Fitting a nanobody to a SnoaL-like domain

How do you cover an oily patch of protein without stranding a polar group against it? The site on this SnoaL-like domain from Candidatus Nitrosocosmicus franklandus offers aromatic and aliphatic side chains from helices and strands, with a few acidic residues nearby. A binder has to match both its shape and its chemistry.

The target sequence: MARDYLSDNFSYVSPVNSFDNPESYLKYFERQYQIRGLTKLDFKKVFTEEKDVCILQEYDSQIMCFWIKVDDNEKINSIRAILDPRPFMQPK

The starting nanobody: QVQLVESGGGLVQPRGSLRLSCAASGFTSRILGMSWYRQAPGKEREMVSTIGFVLFGINYSDSVKGRFTISRDNAKNTVYLHMNSLKPEDTAVYYCNALTIRGYPWGQGTQVTVSS

Predicted structure:
């Protein structure tokens, strides 16, 4: 279950959304999981060092970065998404 | 150490179907998601589909959207690629990989050949 991946003190931060507990994040993730139609996701680089995982991926012609920190029990304690939110907020 | 084994490749006629499997074993770290990539001769490896277990959701490349479905066996670290309406352009070696907290391992690949 996805909850087993997250520490009790888990947080998620992005320029679009933030969540300060695992339950609210999982509710958001479950909606995204059921919504199909994200454009091409291609993991360009994955870096791991000690308790940090950094993922660079291309999404809709921009590079996004996800910085994941784990705790001593290999549970995710935080995710920080670094991206330009403007393409997601522009009316067309 | 996570080891990935792909299976289910083979020769199939156009408009046919195949199911690929990727089984992860040898756990020492958590798997955050799994992906399928493919590489045709003389071409760069390209993403086909990704399924995130806690991040990213389900994603498909435009070339397979509507024809391929990725799924996960909740009881195991196994993902499937259900391939329908296959075309000669889908001919490639299909690779599974896993996003883990300690690395980004790849499987050995399984050949899919669509011919007529």
């Amino acid at each position: 279950m996805a909850r087993d991946y997250l520490s009790d003190n888990f947080s998620y931060v992005s320029p679009v959304n933030s969540f300060d507990n695992p339950e609210s994040y999982l509710k958001y993730f479950e909606r995204q999981y059921q919504i199909r139609g994200l454009t091409k996701l291609d993991f360009k680089k994955v870096f791991t060092e000690e308790k940090d995982v950094c993922i660079l991926q291309e999404y809709d012609s921009q590079i996004m970065c996800f910085w994941i920190k784990v705790d001593d029990n290999e549970k995710i304690n935080s995710i920080r998404a670094i991206l330009d939110p403007r393409p997601f907020m522009q009316p067309k | 150490q996570v080891q990935l084994v792909e299976s289910g490749g083979g020769l199939v006629q156009p408009r046919g179907s195949l199911r690929l499997s990727c089984a992860a074993s040898g756990f020492t770290s958590r798997i955050l998601g799994m992906s399928w990539y493919r590489q045709a001769p003389g071409k760069e490896r390209e993403m086909v589909s990704t399924i995130g277990f806690v991040l990213f959701g389900i994603n498909y490349s435009d070339s397979v959207k509507g024809r391929f479905t990725i799924s996960r066996d909740n009881a195991k670290n196994t993902v499937y690629l259900h391939m329908n309406s296959l075309k000669p352009e889908d001919t490639a070696v299909y690779y599974c990989n896993a996003l883990t907290i300690r690395g980004y391992p790849w499987g050995q690949g399984t050949q899919v050949t669509v011919s007529s």

Residues are numbered sequentially along each chain, not by an antibody scheme. Every structure and binding effect here is a prediction, however plausible, and none has been measured. Each round mutates the running best, initially the starting nanobody, and only improvements carry forward.

Round 1. L55D/L99N changes two binder leucines: Leu55 in CDR2, which rests on the target's Phe66, Ile68 and Ile79, and Leu99 in CDR3, which meets its Phe43, Val46 and Ile55. Computed binding goes down sharply. No reliable pose emerges, probably because aspartate and asparagine would give up water for surfaces that offer little hydrogen bonding in return.

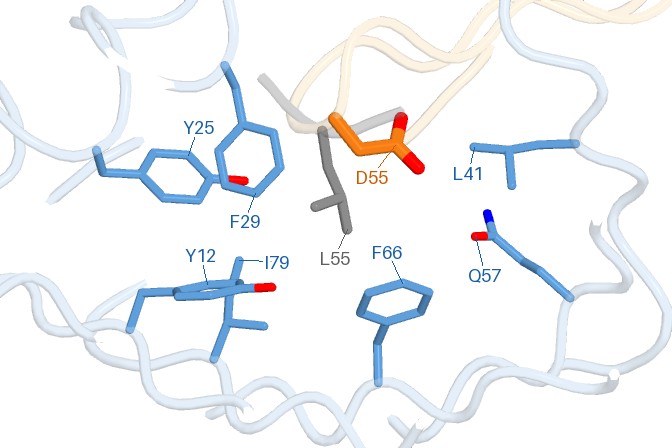
L55D near target Phe66 and Ile79, with the old side chain in gray, the new one in orange and target residues in blue. Each close-up shows one of several predicted models, with close polar atoms joined by dashes; some don't hold up in repeat predictions, and the text doesn't count them.

Round 2. In I31F/T50M/F56V, binder Ile31 starts with a backbone hydrogen bond to target Tyr5, Thr50 lies against target Phe43, and Phe56 sits among the target's Leu41, Phe43, Ile55, Gln57 and Phe66. The modelled interface deteriorates. The pose shifts, Phe31 and Met50 only graze the target, and Val56 ends up on target Phe29 and Tyr33. Valine may be too small for the ring's pocket.

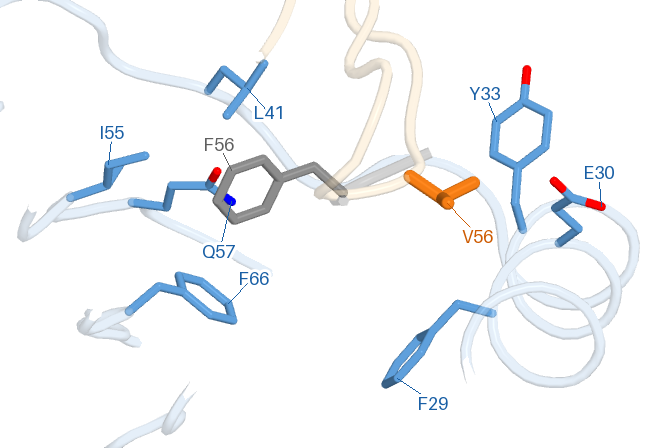
F56V with target Phe29, Tyr33, Leu41 and Phe66.

Round 3. L55V/L99Y returns to the two leucines on their hydrophobic patches. Computed binding goes down. In a shifted pose, Val55 keeps only target Phe66, while Tyr99 holds target Phe43 and Val46 but misses the target's Ile55. Both replacements offer nonpolar surface, so shape seems to matter too.

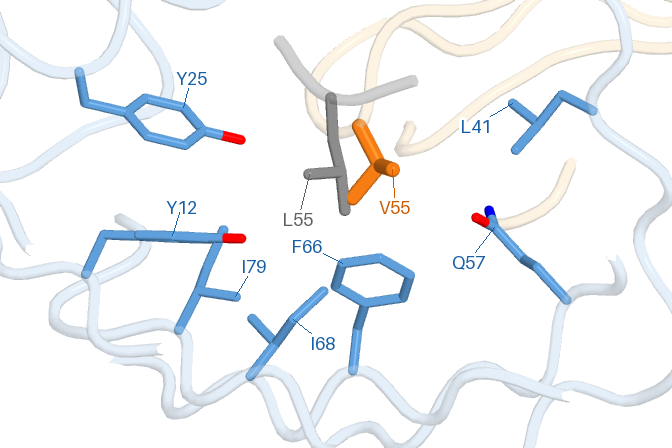
L55V with target Phe66, Ile68 and Ile79.

Round 4. V54L/Y104E alters CDR2's Val54, which touches target Tyr5 and Leu6 and bonds through its backbone to Tyr25, and CDR3's Tyr104, which covers target Phe43 and Val46. The modelled interface deteriorates. Leu54 preserves the valine's contacts, but Glu104 reaches only Val46. Trading a ring for a charge beside Phe43 is the likelier cost.

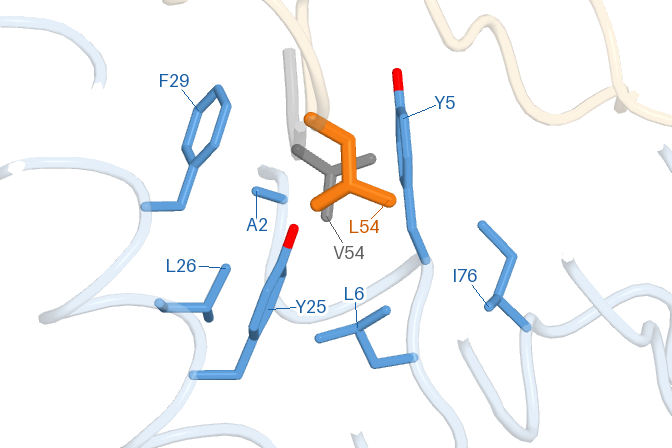
V54L with target Tyr5, Leu6 and Tyr25.

Round 5. I51F/L55E/G57R falls entirely in CDR2, where Ile51 leans on target Tyr33, Leu55 occupies its hydrophobic patch and Gly57 brushes target Phe29 and Tyr33. Down goes computed binding. The nanobody repositions: Phe51 moves to target Tyr5, Glu55 hydrogen-bonds to target Thr39, and Arg57 forms a salt bridge with target Glu30. These polar gains apparently cannot repay the lost packing.

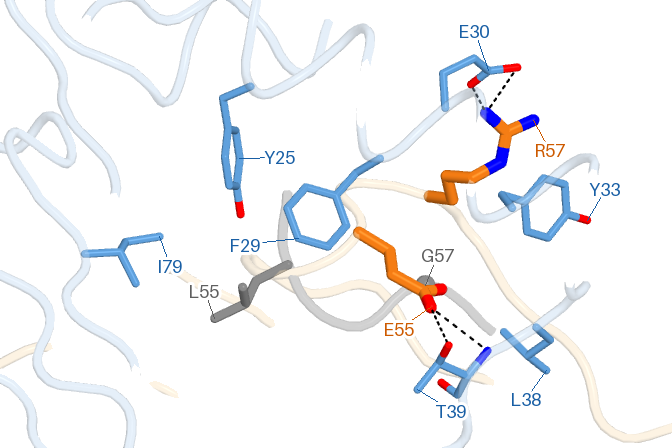
L55E and G57R with target Glu30, Tyr33 and Thr39.

Round 6. L55G/G57F removes the side chain facing target Phe66, Ile68 and Ile79 and adds a ring where glycine skims target Phe29 and Tyr33. The modelled interface deteriorates badly, with no dependable pose. An emptied patch, crowding at binder position 57 or a changed loop shape could each be responsible.

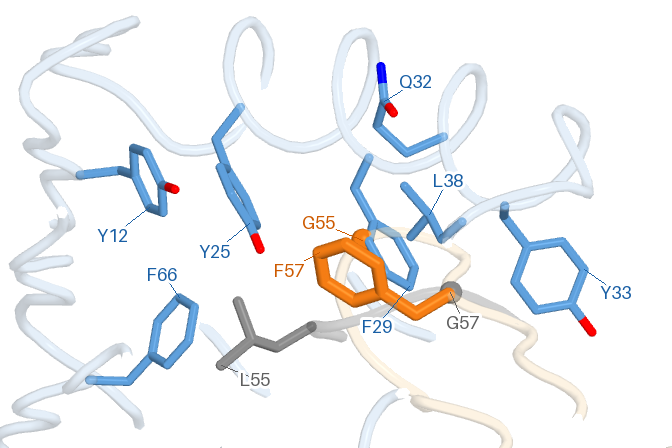
L55G and G57F, laid onto the earlier design's pose, with target Tyr25, Phe29, Tyr33 and Phe66.

Round 7. T50V/F56Y makes the binder's Thr50, beside target Phe43, nonpolar and adds a hydroxyl to Phe56 in the pocket by target Phe66. Computed binding goes down. Val50 still meets Phe43, but Tyr56 makes only glancing contact with target Tyr33 and Leu41. The pocket may accommodate the extra hydroxyl poorly.

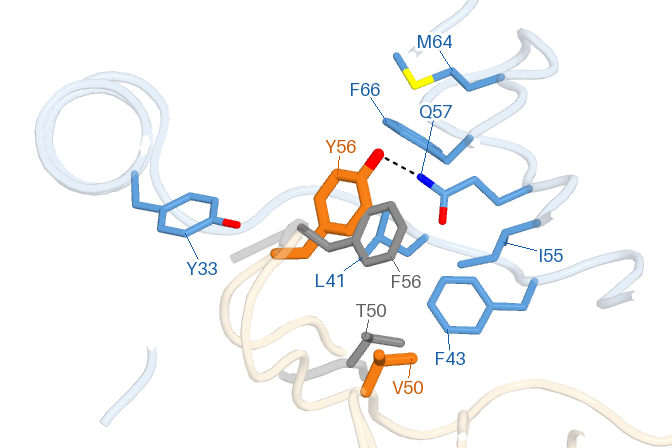
F56Y and T50V with target Tyr33, Leu41, Phe43 and Phe66.

Round 8. S29D/I51P replaces CDR1's Ser29, just within reach of target Glu74, and CDR2's Ile51, which rests on target Tyr33. The result is a deterioration of the modelled interface. Asp29 brings a negative charge close to Glu74, and Pro51 makes no lasting contact. Repulsion and lost packing are both plausible causes.

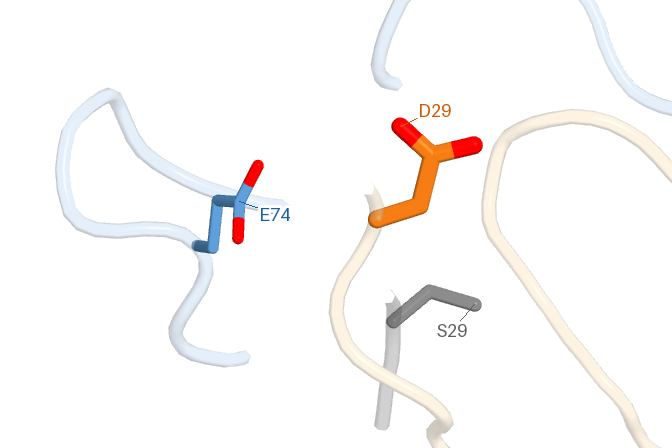
S29D with target Glu74.

Round 9. I31P/T50F changes binder Ile31, whose backbone bonds to target Tyr5, and Thr50, the small neighbour of target Phe43. The modelled interface improves, making this the running best. Pro31 keeps the backbone bond, while Phe50 spans target Leu41 as well as Phe43. That broader coverage probably helps, though neither mutation is tested alone. The hydrogen bond from framework Tyr37 to target Asp42 disappears, so it looks dispensable.

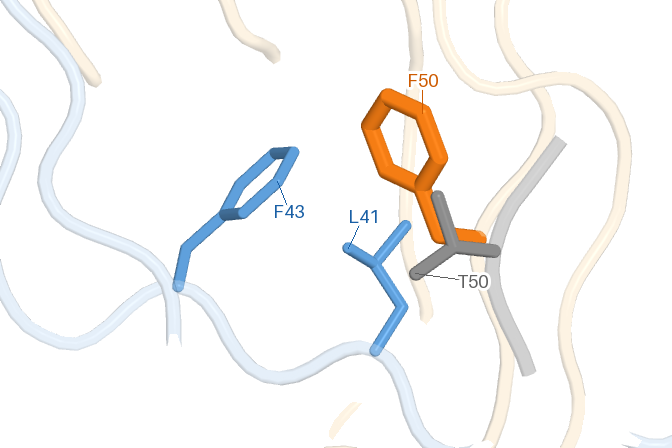
T50F with target Leu41 and Phe43.

Round 10. F53P/F56Y/Y104R swaps three binder rings: Phe53 on target Tyr5, Phe56 against the target's Phe43, Ile55, Gln57 and Phe66, and Tyr104 on target Phe43 and Val46. Computed binding goes down. Pro53 touches target Ala2 and Tyr5, and Arg104 keeps both partners. Tyr56 hydrogen-bonds to Gln57 but leaves Ile55 and Phe66, again suggesting that tyrosine fits this pocket less well.

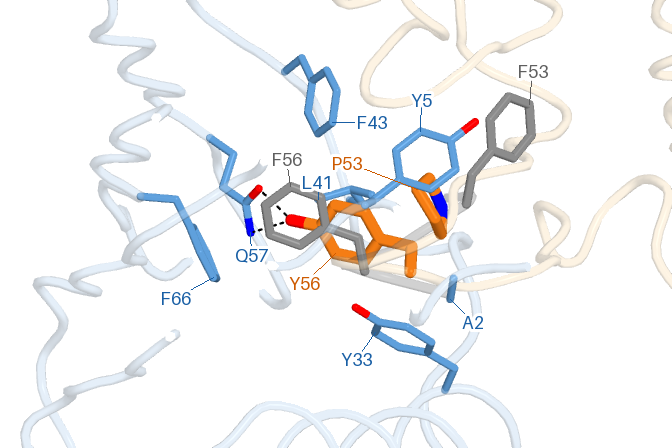
F56Y and F53P with target Ala2, Tyr5, Gln57 and Phe66.

Round 11. S29K/P31I/L55I acts on binder Ser29, at the fringe of target Glu74, Pro31, bonded to target Tyr5, and Leu55, which by now only brushes target Tyr25, Phe29 and Ile68. Computed binding goes up, and this becomes the running best. Ile55 settles against target Ile79, the restored Ile31 keeps the backbone bond, and Lys29 merely grazes Tyr5. Elsewhere, binder Arg30 gains a salt bridge to Glu74, and CDR3 picks up target Thr48 and Glu50. Better packing and charge pairing may both contribute.

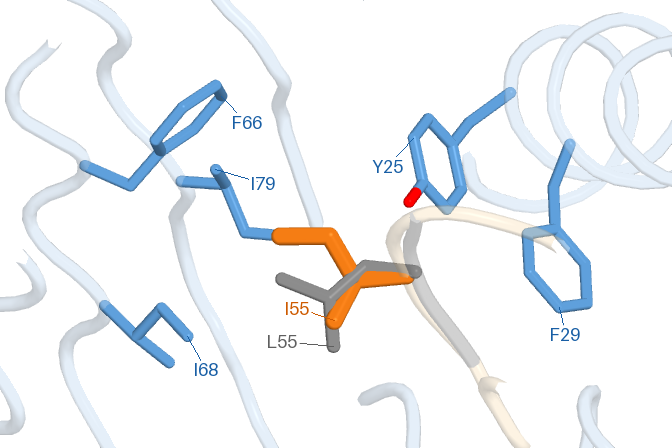
L55I with target Tyr25, Phe29, Ile68 and Ile79.

Round 12. R30D/G52T reverses the charge of binder Arg30, paired with target Glu74, and adds a side chain to Gly52, whose backbone bonds to target Tyr33. The modelled interface deteriorates severely, and no credible pose is found. Aspartate would be expected to repel Glu74, and threonine may disturb a closely fitted stretch of CDR2.

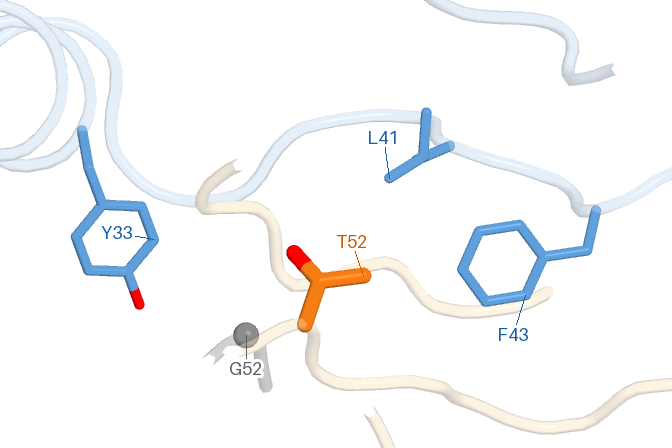
G52T with target Tyr33, Leu41 and Phe43.

Round 13. I55Y/I58G exchanges two CDR2 isoleucines, which rest on target Ile79 and Tyr33 respectively. Computed binding goes down steeply. The pose shifts, Tyr55 moves to target Phe29, and Gly58 scarcely reaches target Leu38. Binder Ile51 and Gly52 also lose Tyr33, suggesting that the loop's contacts depend on one another.

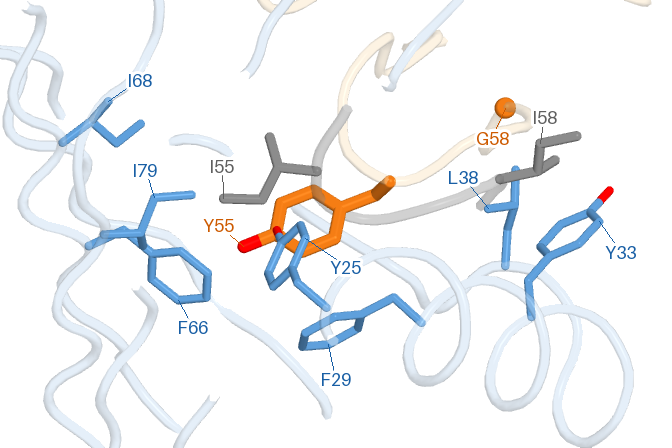
I55Y and I58G with target Phe29, Tyr33, Leu38 and Ile79.

Round 14. F53S/V54W shrinks binder Phe53, on target Tyr5, and enlarges Val54, which meets target Tyr5, Leu6 and Tyr25. A large deterioration of the modelled interface follows. Ser53 still touches Tyr5, but Trp54 lies on target Tyr25, Ile68 and Ile79 in a displaced pose. The Arg30 salt bridge and two of the binder's contacts with target Tyr33 vanish, perhaps because tryptophan needs more room than the original fit allows.

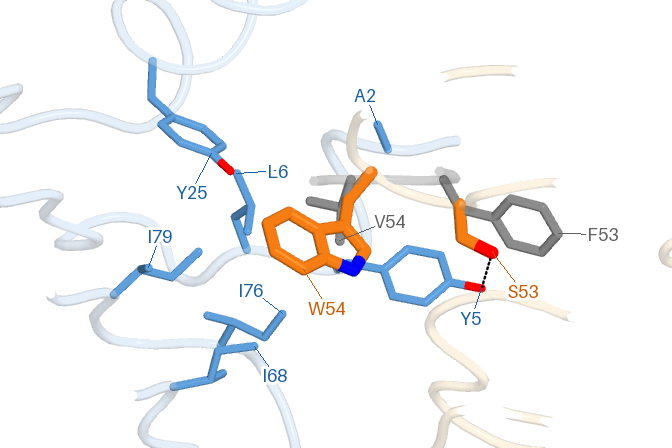
V54W and F53S with target Tyr5, Tyr25, Ile68 and Ile79.

Round 15. F56I/I101A/Y104D changes binder Phe56 in its pocket, Ile101 on target Val53, Val70 and Glu74, and Tyr104 on target Phe43 and Val46. Computed binding goes far down, and the model finds no convincing pose. Hydrophobic bulk is removed from CDR2 and CDR3 together, so no single mutation can take the blame.

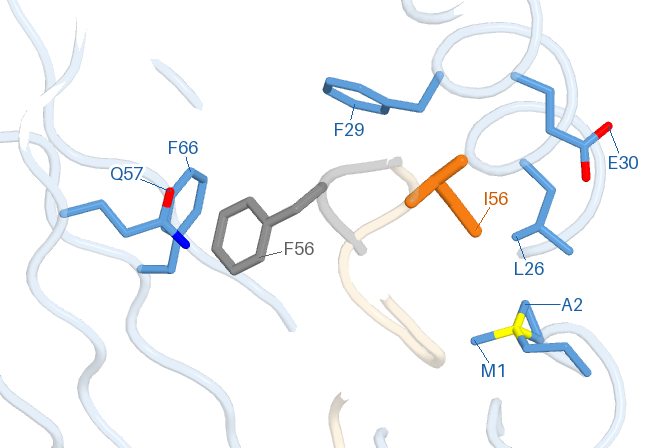
F56I with target Leu26, Phe29, Gln57 and Phe66.

Round 16. I58W/N59F puts rings in place of CDR2's Ile58, on target Tyr33, and Asn59, on target Leu41. The modelled interface deteriorates greatly. Trp58 meets target Gln34 and Phe59 lies along the target from Leu38 to Leu41, yet binder Ile51 and Gly52 lose Tyr33. The added bulk seems to pry the loop off that helix.

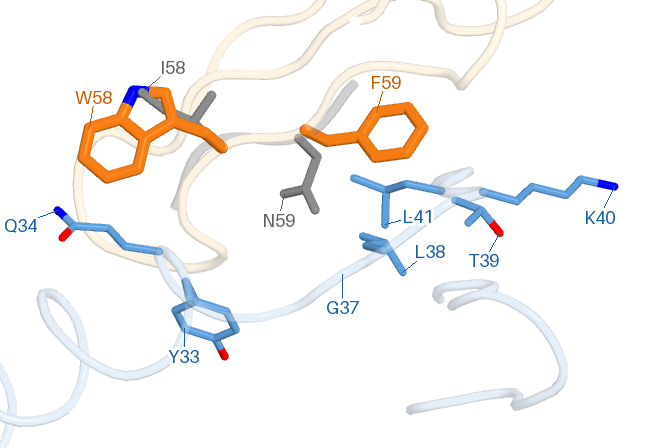
N59F and I58W with target Tyr33, Gln34, Leu38 and Leu41.

Round 17. R30Y/I31L changes CDR1's Arg30, salt-bridged to target Glu74, and Ile31, backbone-bonded to target Tyr5. Computed binding goes down. Leu31 keeps the bond, while Tyr30 lies against Glu74 with no charge to pair with it. Together with round 12, this suggests that the positive charge is useful.

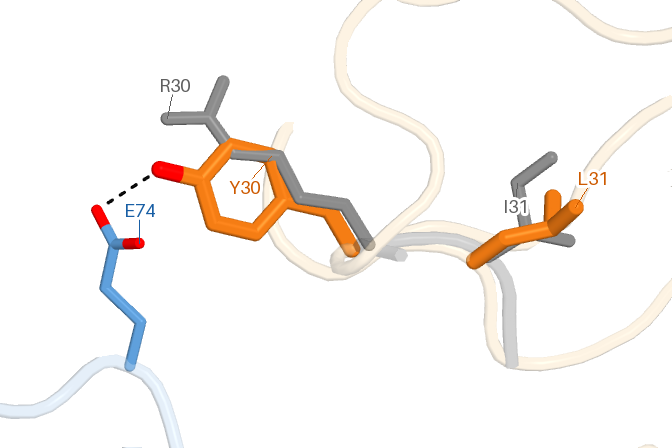
R30Y and I31L with target Glu74.

Round 18. G52Y/T100S enlarges binder Gly52, bonded to target Tyr33, and trims Thr100, which lightly touches target Thr48 and Val53. The modelled interface deteriorates. Tyr52 keeps the backbone bond and reaches the target's Ile55, while Ser100 has no stable contact. The pose shifts and binder Phe56 loses target Phe43, so the new ring probably displaces its neighbours.

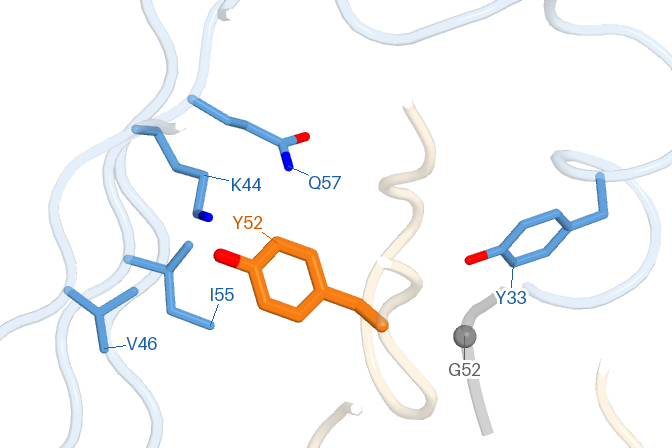
G52Y with target Tyr33, Ile55 and Gln57.

The best design overall is the one from round 11, which differs from the start by S29K/T50F/L55I. Its computed binding is far better than the starting nanobody's, and its predicted interface is moderately confident.

Its sequence: QVQLVESGGGLVQPRGSLRLSCAASGFTKRILGMSWYRQAPGKEREMVSFIGFVIFGINYSDSVKGRFTISRDNAKNTVYLHMNSLKPEDTAVYYCNALTIRGYPWGQGTQVTVSS

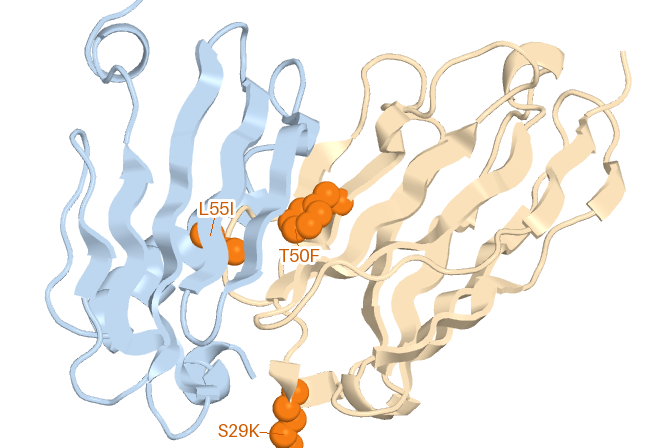
The whole final complex, with the target in pale blue, the binder in pale orange and side chains that differ from the start as orange spheres.

So what does this target want? Because mutations always came in groups, each preference is an inference, but the predictions favor a closely fitted hydrophobic CDR2. That means Phe50 over target Leu41 and Phe43, Phe56 in the pocket by target Gln57 and Phe66, and isoleucine at binder position 55 against target Ile79. The binder's Ile51, Gly52 and Ile58 hold target Tyr33, while its Phe53 and compact Val54 cover target Tyr5.

In CDR3, the predictions favor keeping Leu99 and Tyr104 on target Phe43 and Val46, and Ile101 on target Val53 and Val70. In CDR1 they favor a positive Arg30 opposite target Glu74, with isoleucine or proline at position 31 preserving the backbone bond to target Tyr5.

They disfavor acidic residues facing Glu74 or the hydrophobic patches, tyrosine or smaller side chains in place of binder Phe56, and large rings at binder positions 52, 54, 55 and 58. In these models, a new contact rarely pays when it costs CDR2 its existing fit.